Researcher: The target is a bacterial SnoaL-like domain-containing protein: MSRPEPLARWHAIAESRDPAGLAGLLAEDVTFRSPAVHTPQEGRDLTTAYLSAAIVVLGPTLTYVREWYDASSAVLEFRAELDGLSVHGIDMLTWGADGRLTDFTVMVRPFTGLQKLIELMAAELFGQ

The starting nanobody, numbered sequentially along its chain, is: EVQLVESGGGLVQPGRSLTLSCAASGFTPGLNAYGWYRQAPGKQRELVAAILDGVGSYADSVKGRFTISRDNAKNSIYLQMNSLRPEDTALYYCAALSLARGAQYWGQGTQVTVSS

Predicted structure:
């Protein structure tokens, strides 16, 4: 069974660590749900900013370990390591008939890994 | 327009405590994260503590001594600094991020000096 095209495109972006393809993969009205912020982030521009930062922070150590998918959705289990702390989580993707993502939800464990991720994401998003 | 105003800086002796406050005014929906940065003379600005949705995180140099918190009702962010050391001497800045606006906001800074 081959991966649906949107899932394959996400894998290519994550593996290359190049956020340039994100705008083409995301629906204009995509909803992003982070593991740290209660309020969903709405829209392609915001989601691109958050996922671009996540690619920088998680990308160097991130590996996908298991996945489940159907015609319009996927769950991807990942592992990463941030400053020696284990990060283990899932990316939950949903896409529309045009193949663009409409929902991107991330959940992360354990608490110490999530804390480190929050620290590094805040620094990356703040910039200087 | 969002404005951040720090207060609570000053001169303190080593081993003592100080609480910094940051009042956010002109709040709009979409402020997602808050941070405290510091800059010592001749050094780069560094992130000291950040808070996202009630979860605080800290630079290694301040873990166990500093605590960041947020009071949503007062729209205020605090940095409790315990067991202060001369190395904590710096200008401390409050910062906020709005992912909805794609914008970062900064205060003017408040000086903390730890000296005998």
């Amino acid at each position: 069974m081959s991966r649906p095209e949107p899932l394959a495109r996400w894998h290519a972006i994550a593996e290359s660590r190049d956020p340039a393809g994100l705008a083409g993969l995301l629906a204009e009205d995509v909803t992003f749900r982070s593991p740290a912020v209660h309020t969903p982030q709405e829209g392609r521009d915001l989601t691109t900013a958050y996922l671009s930062a996540a690619i920088v922070v998680l990308g160097p150590t991130l590996t996908y370990v298991r996945e489940w998918y159907d015609a319009s959705s996927a769950v991807l289990e990942f592992r990463a390591e941030l400053d020696g702390l284990s990060v283990h989580g899932i990316d939950m993707l949903t896409w529309g008939a045009d193949g663009r993502l409409t929902d991107f939800t991330v959940m992360v464990r354990p608490f110490t890994g999530l804390q480190k991720l929050i620290e590094l994401m805040a620094a990356e998003l703040f910039g200087q | 327009e969002v404005q951040l105003v720090e207060s609570g800086g000053g001169l303190v002796q080593p081993g003592r405590s100080l609480t910094l406050s940051c009042a956010a005014s002109g709040f709009t929906p979409g402020l997602n994260a808050y941070g405290w940065y510091r800059q010592a003379p001749g050094k780069q600005r560094e992130l000291v503590a950040a808070i996202l949705d009630g979860v605080g995180s800290y630079a290694d140099s301040v873990k166990g001594r500093f605590t960041i918190s947020r009071d949503n009702a007062k729209n205020s962010i605090y940095l409790q600094m315990n067991s202060l050391r001369p190395e904590d001497t710096a200008l401390y800045y409050c910062a906020a991020l709005s992912l909805a606006r794609g914008a970062q906001y900064w205060g003017q800074g408040t000086q903390v000096t730890v000296s005998s």

Modeller: Every structure and effect here is computed rather than measured, with each outcome resting on how a predicted interface is rated.

Researcher: What does G35K/L97F do to the nanobody?

Modeller: It is expected to hurt. Neither the start nor this mutant, altered in CDR1 and CDR3, is placed reliably on the target, so contacts cannot explain the difference. The start remains the working design.

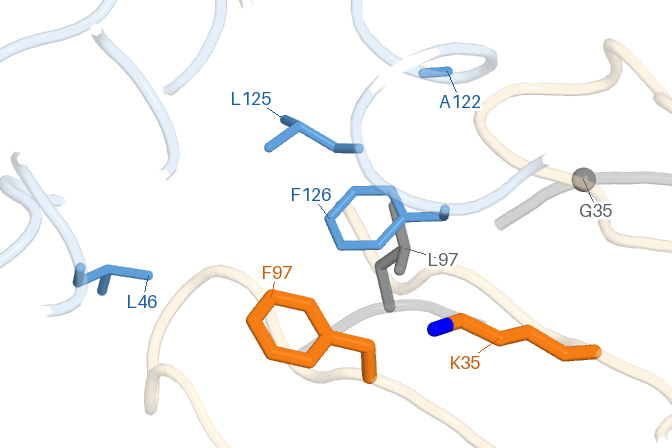
Binder replacements G35K/L97F, with old side chains gray and new ones orange, and target L46, A122, L125 and F126 in blue. Dashes in these pictures mark polar contacts in a single prediction; only those that persist from model to model count as bonds in the text.

Researcher: And D53Y, in CDR2?

Modeller: That is predicted to boost binding greatly. A well-defined complex now emerges, in which the tyrosine lies against target A36, V37 and Y50 and hydrogen bonds to Y50. This largely nonpolar patch probably suits an aromatic ring better than a small, charged aspartate. D53Y enters the working design.

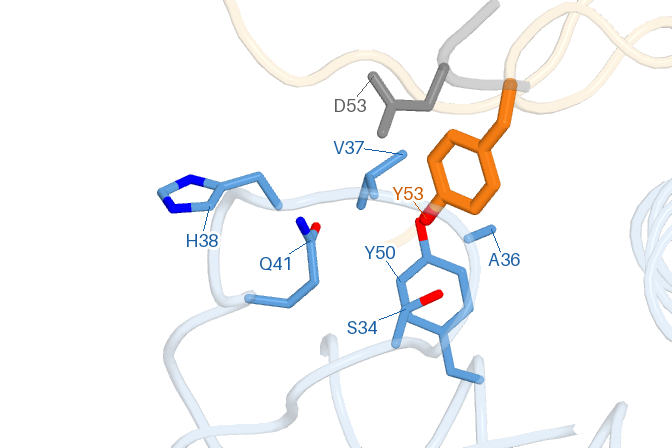
Binder D53Y with target S34, A36, V37, H38, Q41 and Y50.

Researcher: What about G56R in the same loop?

Modeller: It is predicted to be very damaging. The glycine only grazes target E119, and with arginine the binder has no dependable placement. The loop may need glycine's small size or backbone freedom, even with an opposite charge on offer nearby.

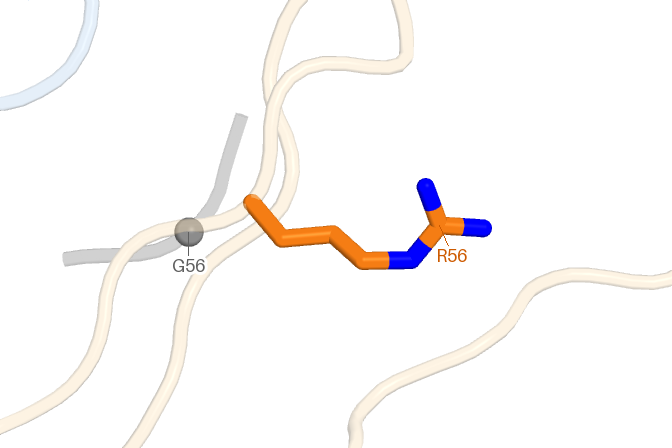
Binder G56R, with no target residue near enough to be drawn.

Researcher: How does L52V fare?

Modeller: This CDR2 replacement is expected to hurt badly. Leucine rests against I118, M121, A122 and L125 on a target helix, whereas the valine mutant has no clear binding mode. Valine is also hydrophobic, but it is shorter and branches next to the backbone, so it may not fit the same surface.

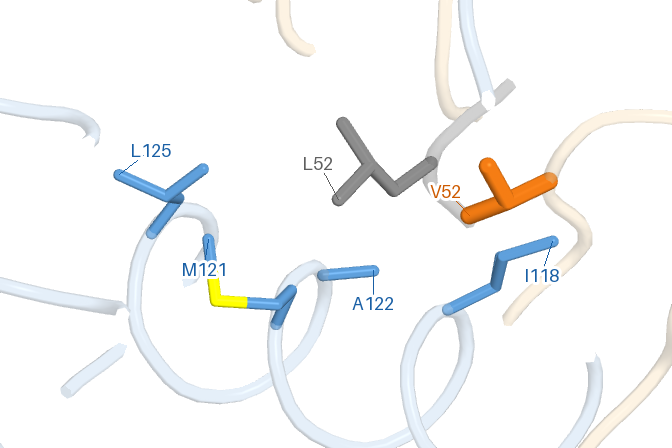
Binder L52V with target I118, M121, A122 and L125.

Researcher: What happens with G35V?

Modeller: It is predicted to diminish binding sharply. The CDR1 glycine makes marginal contact with target F126, and with valine the complex becomes uncertain. There may be little room for a side chain here.

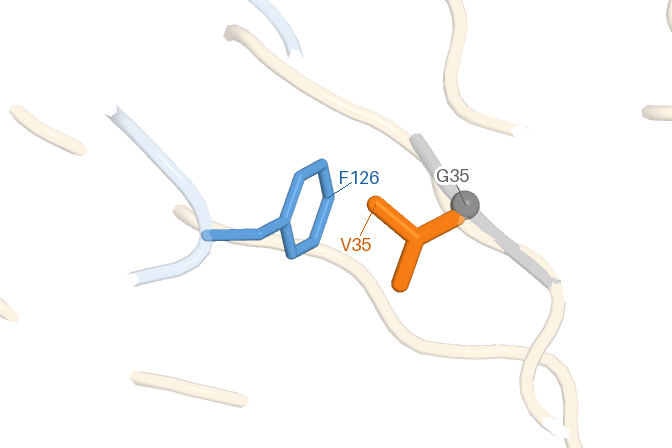
Binder G35V laid onto the working design's pose, with target F126.

Researcher: And L97F alone, now that the binder carries Y53?

Modeller: It is predicted to be strongly deleterious. The CDR3 leucine sits against target L125 and F126, while the mutant cannot be positioned with confidence. A bulkier, rigid ring perhaps crowds those residues, so leucine stays.

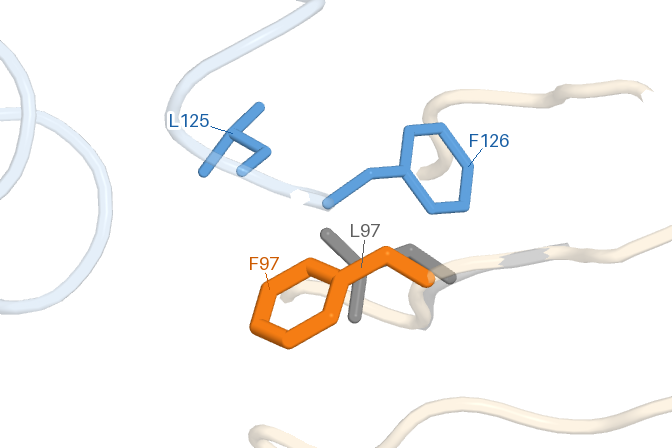
Binder L97F with target L125 and F126.

Researcher: What does the same exchange do at L52F?

Modeller: That is expected to hurt, though less than valine there. Phenylalanine retains target M121, A122 and L125 but trades I118 for target Y50. The ring appears to fit, but may follow the helix less closely than leucine, which is kept.

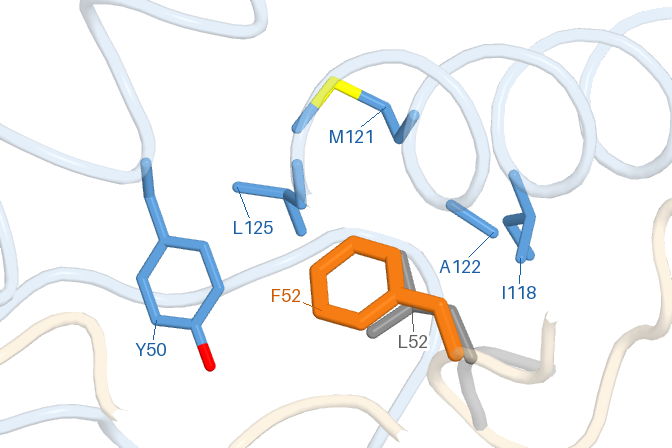
Binder L52F with target Y50, I118, M121, A122 and L125.

Researcher: How about G56H/L99F?

Modeller: The pair is predicted to be highly damaging. Binder G56 skims target E119, and L99 in CDR3 nestles against target L46, A49, Y50 and L125. With both enlarged, no reliable arrangement remains. Strain in CDR2 or crowding in CDR3 could be responsible, and this mutant cannot separate them.

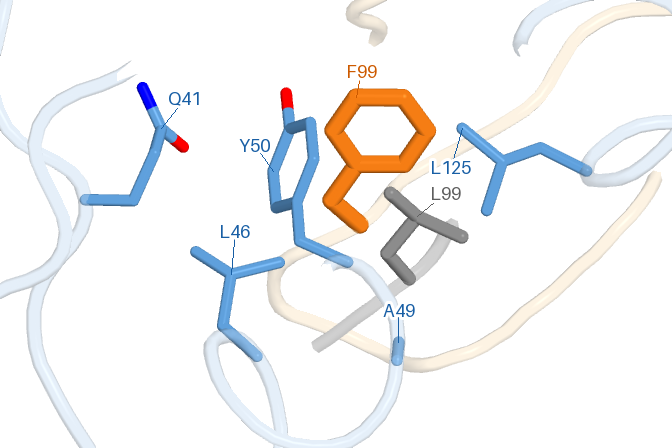
Binder L99F with target Q41, L46, A49, Y50 and L125.

Researcher: What is the outlook for G35D?

Modeller: It is expected to hurt a great deal. Glycine sits just within reach of target F126, and aspartate leaves the binding mode unresolved. Since nonpolar valine does the same, size or backbone shape seems a likelier cause than charge alone.

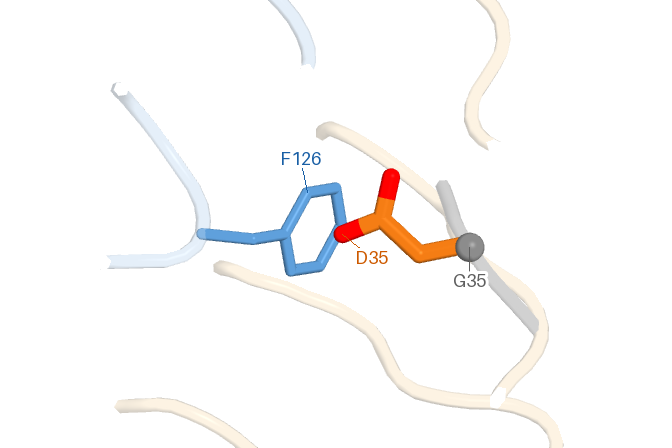
Binder G35D superimposed on the working design's pose, with target F126.

Researcher: And V55R?

Modeller: It is predicted to diminish binding severely. This CDR2 valine leans on target I118 and E119. Arginine could in principle pair with the glutamate, yet the mutant has no convincing placement. Compact nonpolar contact may matter more here than complementary charge.

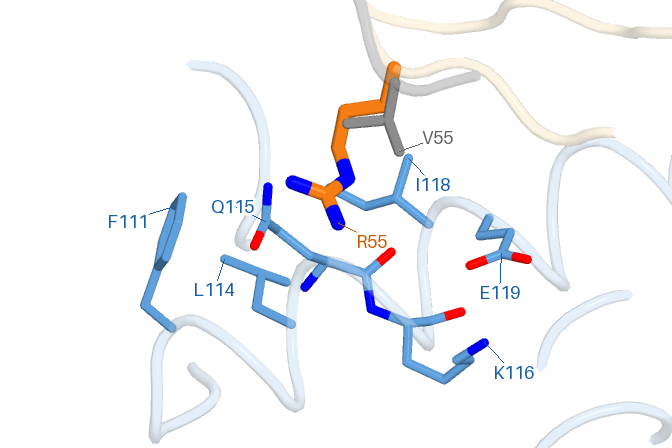
Binder V55R laid onto the working design's pose, with target F111, L114, Q115, K116, I118 and E119.

Researcher: What comes of Q104L, in CDR3?

Modeller: It is predicted to be highly advantageous. Both glutamine and leucine lie against target F126, so no new partner explains the gain. Plausibly, a hydrocarbon side chain covers that aromatic ring more favorably than a polar amide. The working design now carries D53Y/Q104L.

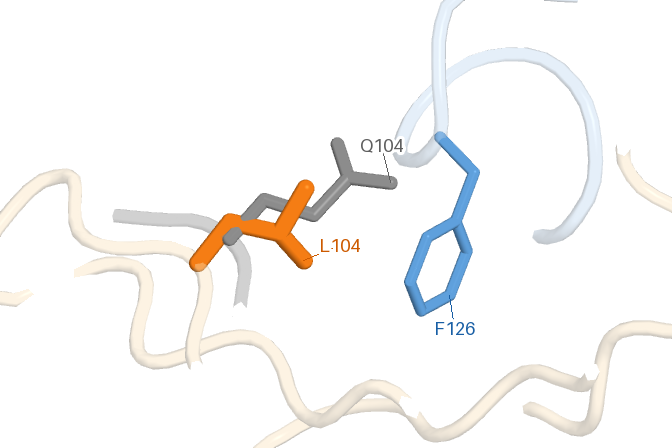
Binder Q104L with target F126.

Researcher: How does Y34R/Y53F compare with that?

Modeller: It is expected to help. Binder position 34, in CDR1, only brushes target F126 as either residue. At binder position 53, phenylalanine gives up the hydrogen bond to target Y50, still meets target A36, V37, Y50 and I118, and adds target S34. The hydroxyl therefore seems dispensable, although neither replacement can be credited alone. Both join the working design.

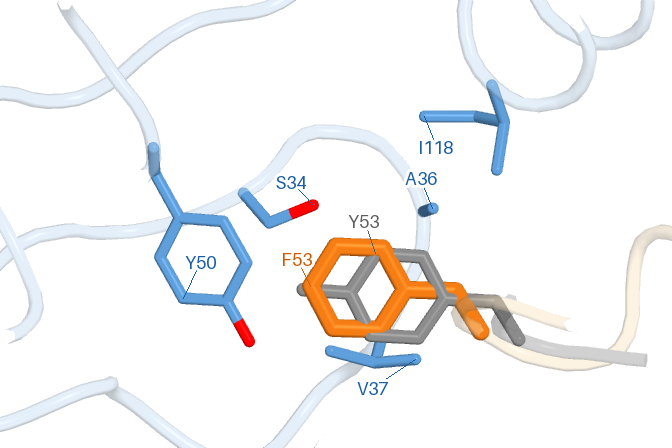
Binder Y53F with target S34, A36, V37, Y50 and I118.

Researcher: What about L52I/A95P?

Modeller: Together they are predicted to be severely deleterious. Binder L52 covers target I118, M121, A122 and L125, while A95 in CDR3 lightly meets target F126. The mutant's position on the target is uncertain. Isoleucine changes the side chain's branching and proline restricts the backbone, and either might upset the fit.

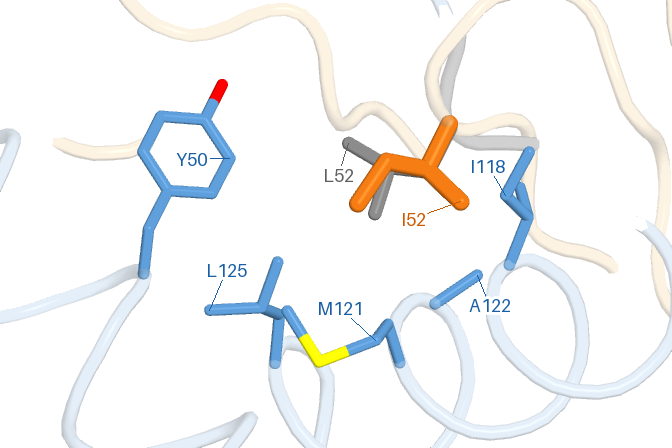
Binder L52I with target Y50, I118, M121, A122 and L125.

Researcher: And A50W/L52I?

Modeller: That combination is expected to hurt considerably. Binder A50, in CDR2, tucks against target A122 and F126, beside the stretch held by binder L52. No trustworthy complex remains after the change. Tryptophan may be too large for alanine's space, but its effect is entangled with that of isoleucine.

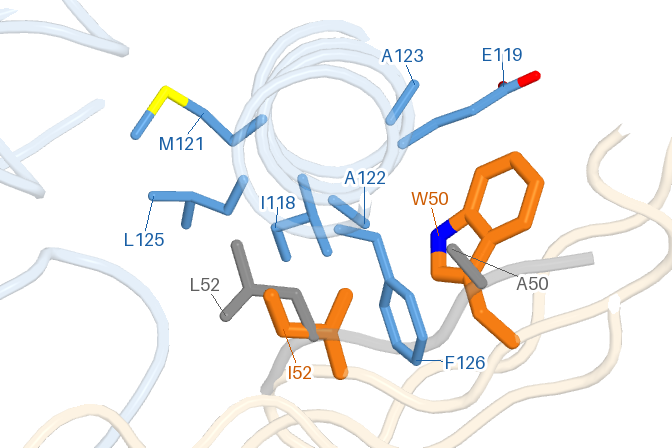
Binder A50W/L52I with target I118, E119, M121, A122, A123, L125 and F126.

Researcher: What does L52I do by itself?

Modeller: Even alone, it is predicted to be very damaging. Leucine's contacts with target I118, M121, A122 and L125 give way to an undefined binding mode. Isoleucine and valine both branch at the first side-chain carbon, unlike leucine and the less harmful phenylalanine, which suggests that shape is decisive. L52I could also account for both preceding double mutants, leaving the separate effects of A95P and A50W unknown. None of these is kept.

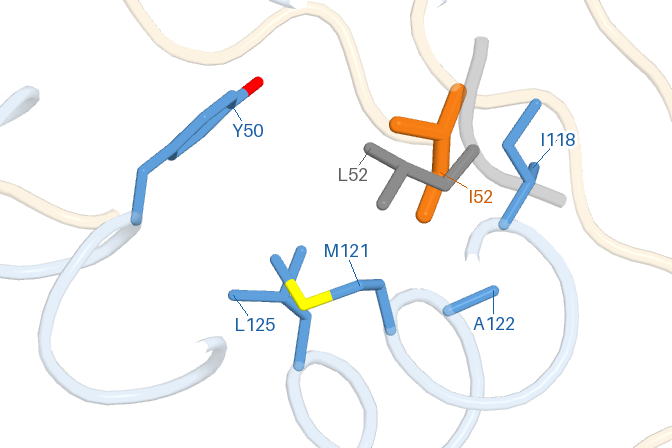
Binder L52I beside target Y50, I118, M121, A122 and L125.

Researcher: How does F53A turn out?

Modeller: It is predicted to diminish binding greatly. Phenylalanine spans target S34, A36, V37, Y50 and I118, whereas alanine scarcely reaches A36, V37 and I118. Binder S57 also loses its hydrogen bond to the backbone of target E119. The ring may thus both fill its own site and hold the rest of CDR2 in position, and it is retained.

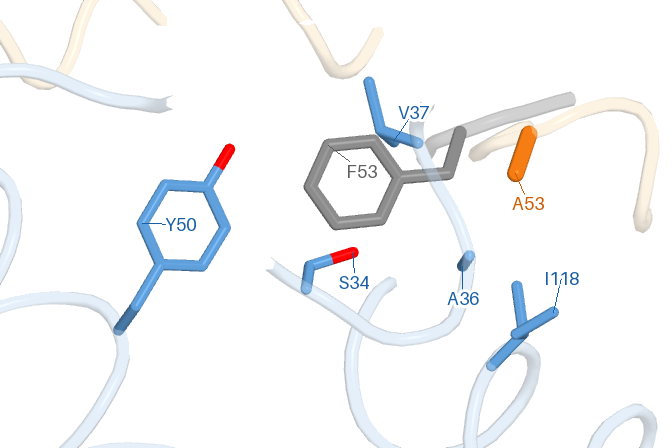
Binder F53A with target S34, A36, V37, Y50 and I118.

Researcher: Which design is best overall?

Modeller: The one carrying Y34R/D53F/Q104L relative to the start. These replacements together are predicted to boost binding greatly, and the interface is modelled with confidence. Its sequence is: EVQLVESGGGLVQPGRSLTLSCAASGFTPGLNARGWYRQAPGKQRELVAAILFGVGSYADSVKGRFTISRDNAKNSIYLQMNSLRPEDTALYYCAALSLARGALYWGQGTQVTVSS

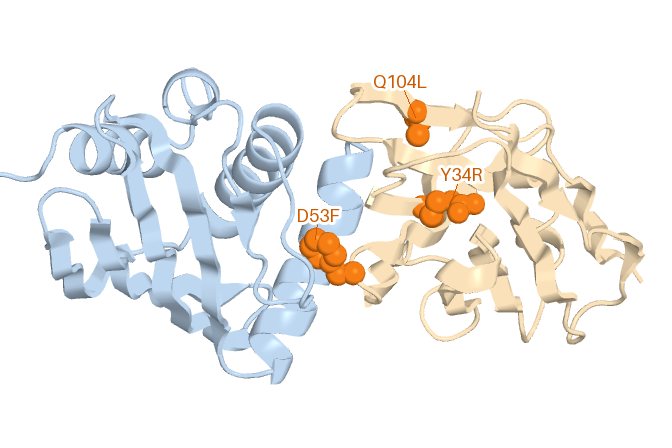
The whole final complex, with the target pale blue, the binder pale orange and the side chains of Y34R/D53F/Q104L as orange spheres.

Researcher: What does this target want from a binder?

Modeller: The predictions favor a closely fitted, mostly hydrophobic surface. In CDR2, that means an aromatic ring at binder position 53, facing target A36, V37, Y50 and I118, and leucine specifically at position 52, along the target helix from I118 to L125. Binder V55 adds compact contact beside them, and binder S57 hydrogen bonds to the backbone of target E119.

Target F126 is another focus, surrounded by binder A33, A50, L97 and L104 together with framework residues Y37 and L47. Leucine is strongly preferred to glutamine at position 104. Binder L99 bridges target L46, A49 and Y50 to target L125. For A33, Y37, L47, A50, S57 and L99 of the binder, the evidence is modelled contact rather than an isolated replacement.

The predictions disfavor aspartate or alanine at binder position 53, and valine, isoleucine or, less severely, phenylalanine at 52. They also argue against phenylalanine at 97 and arginine at 55, and favor leaving the glycines at 35 and 56 in place, however little those residues touch the target.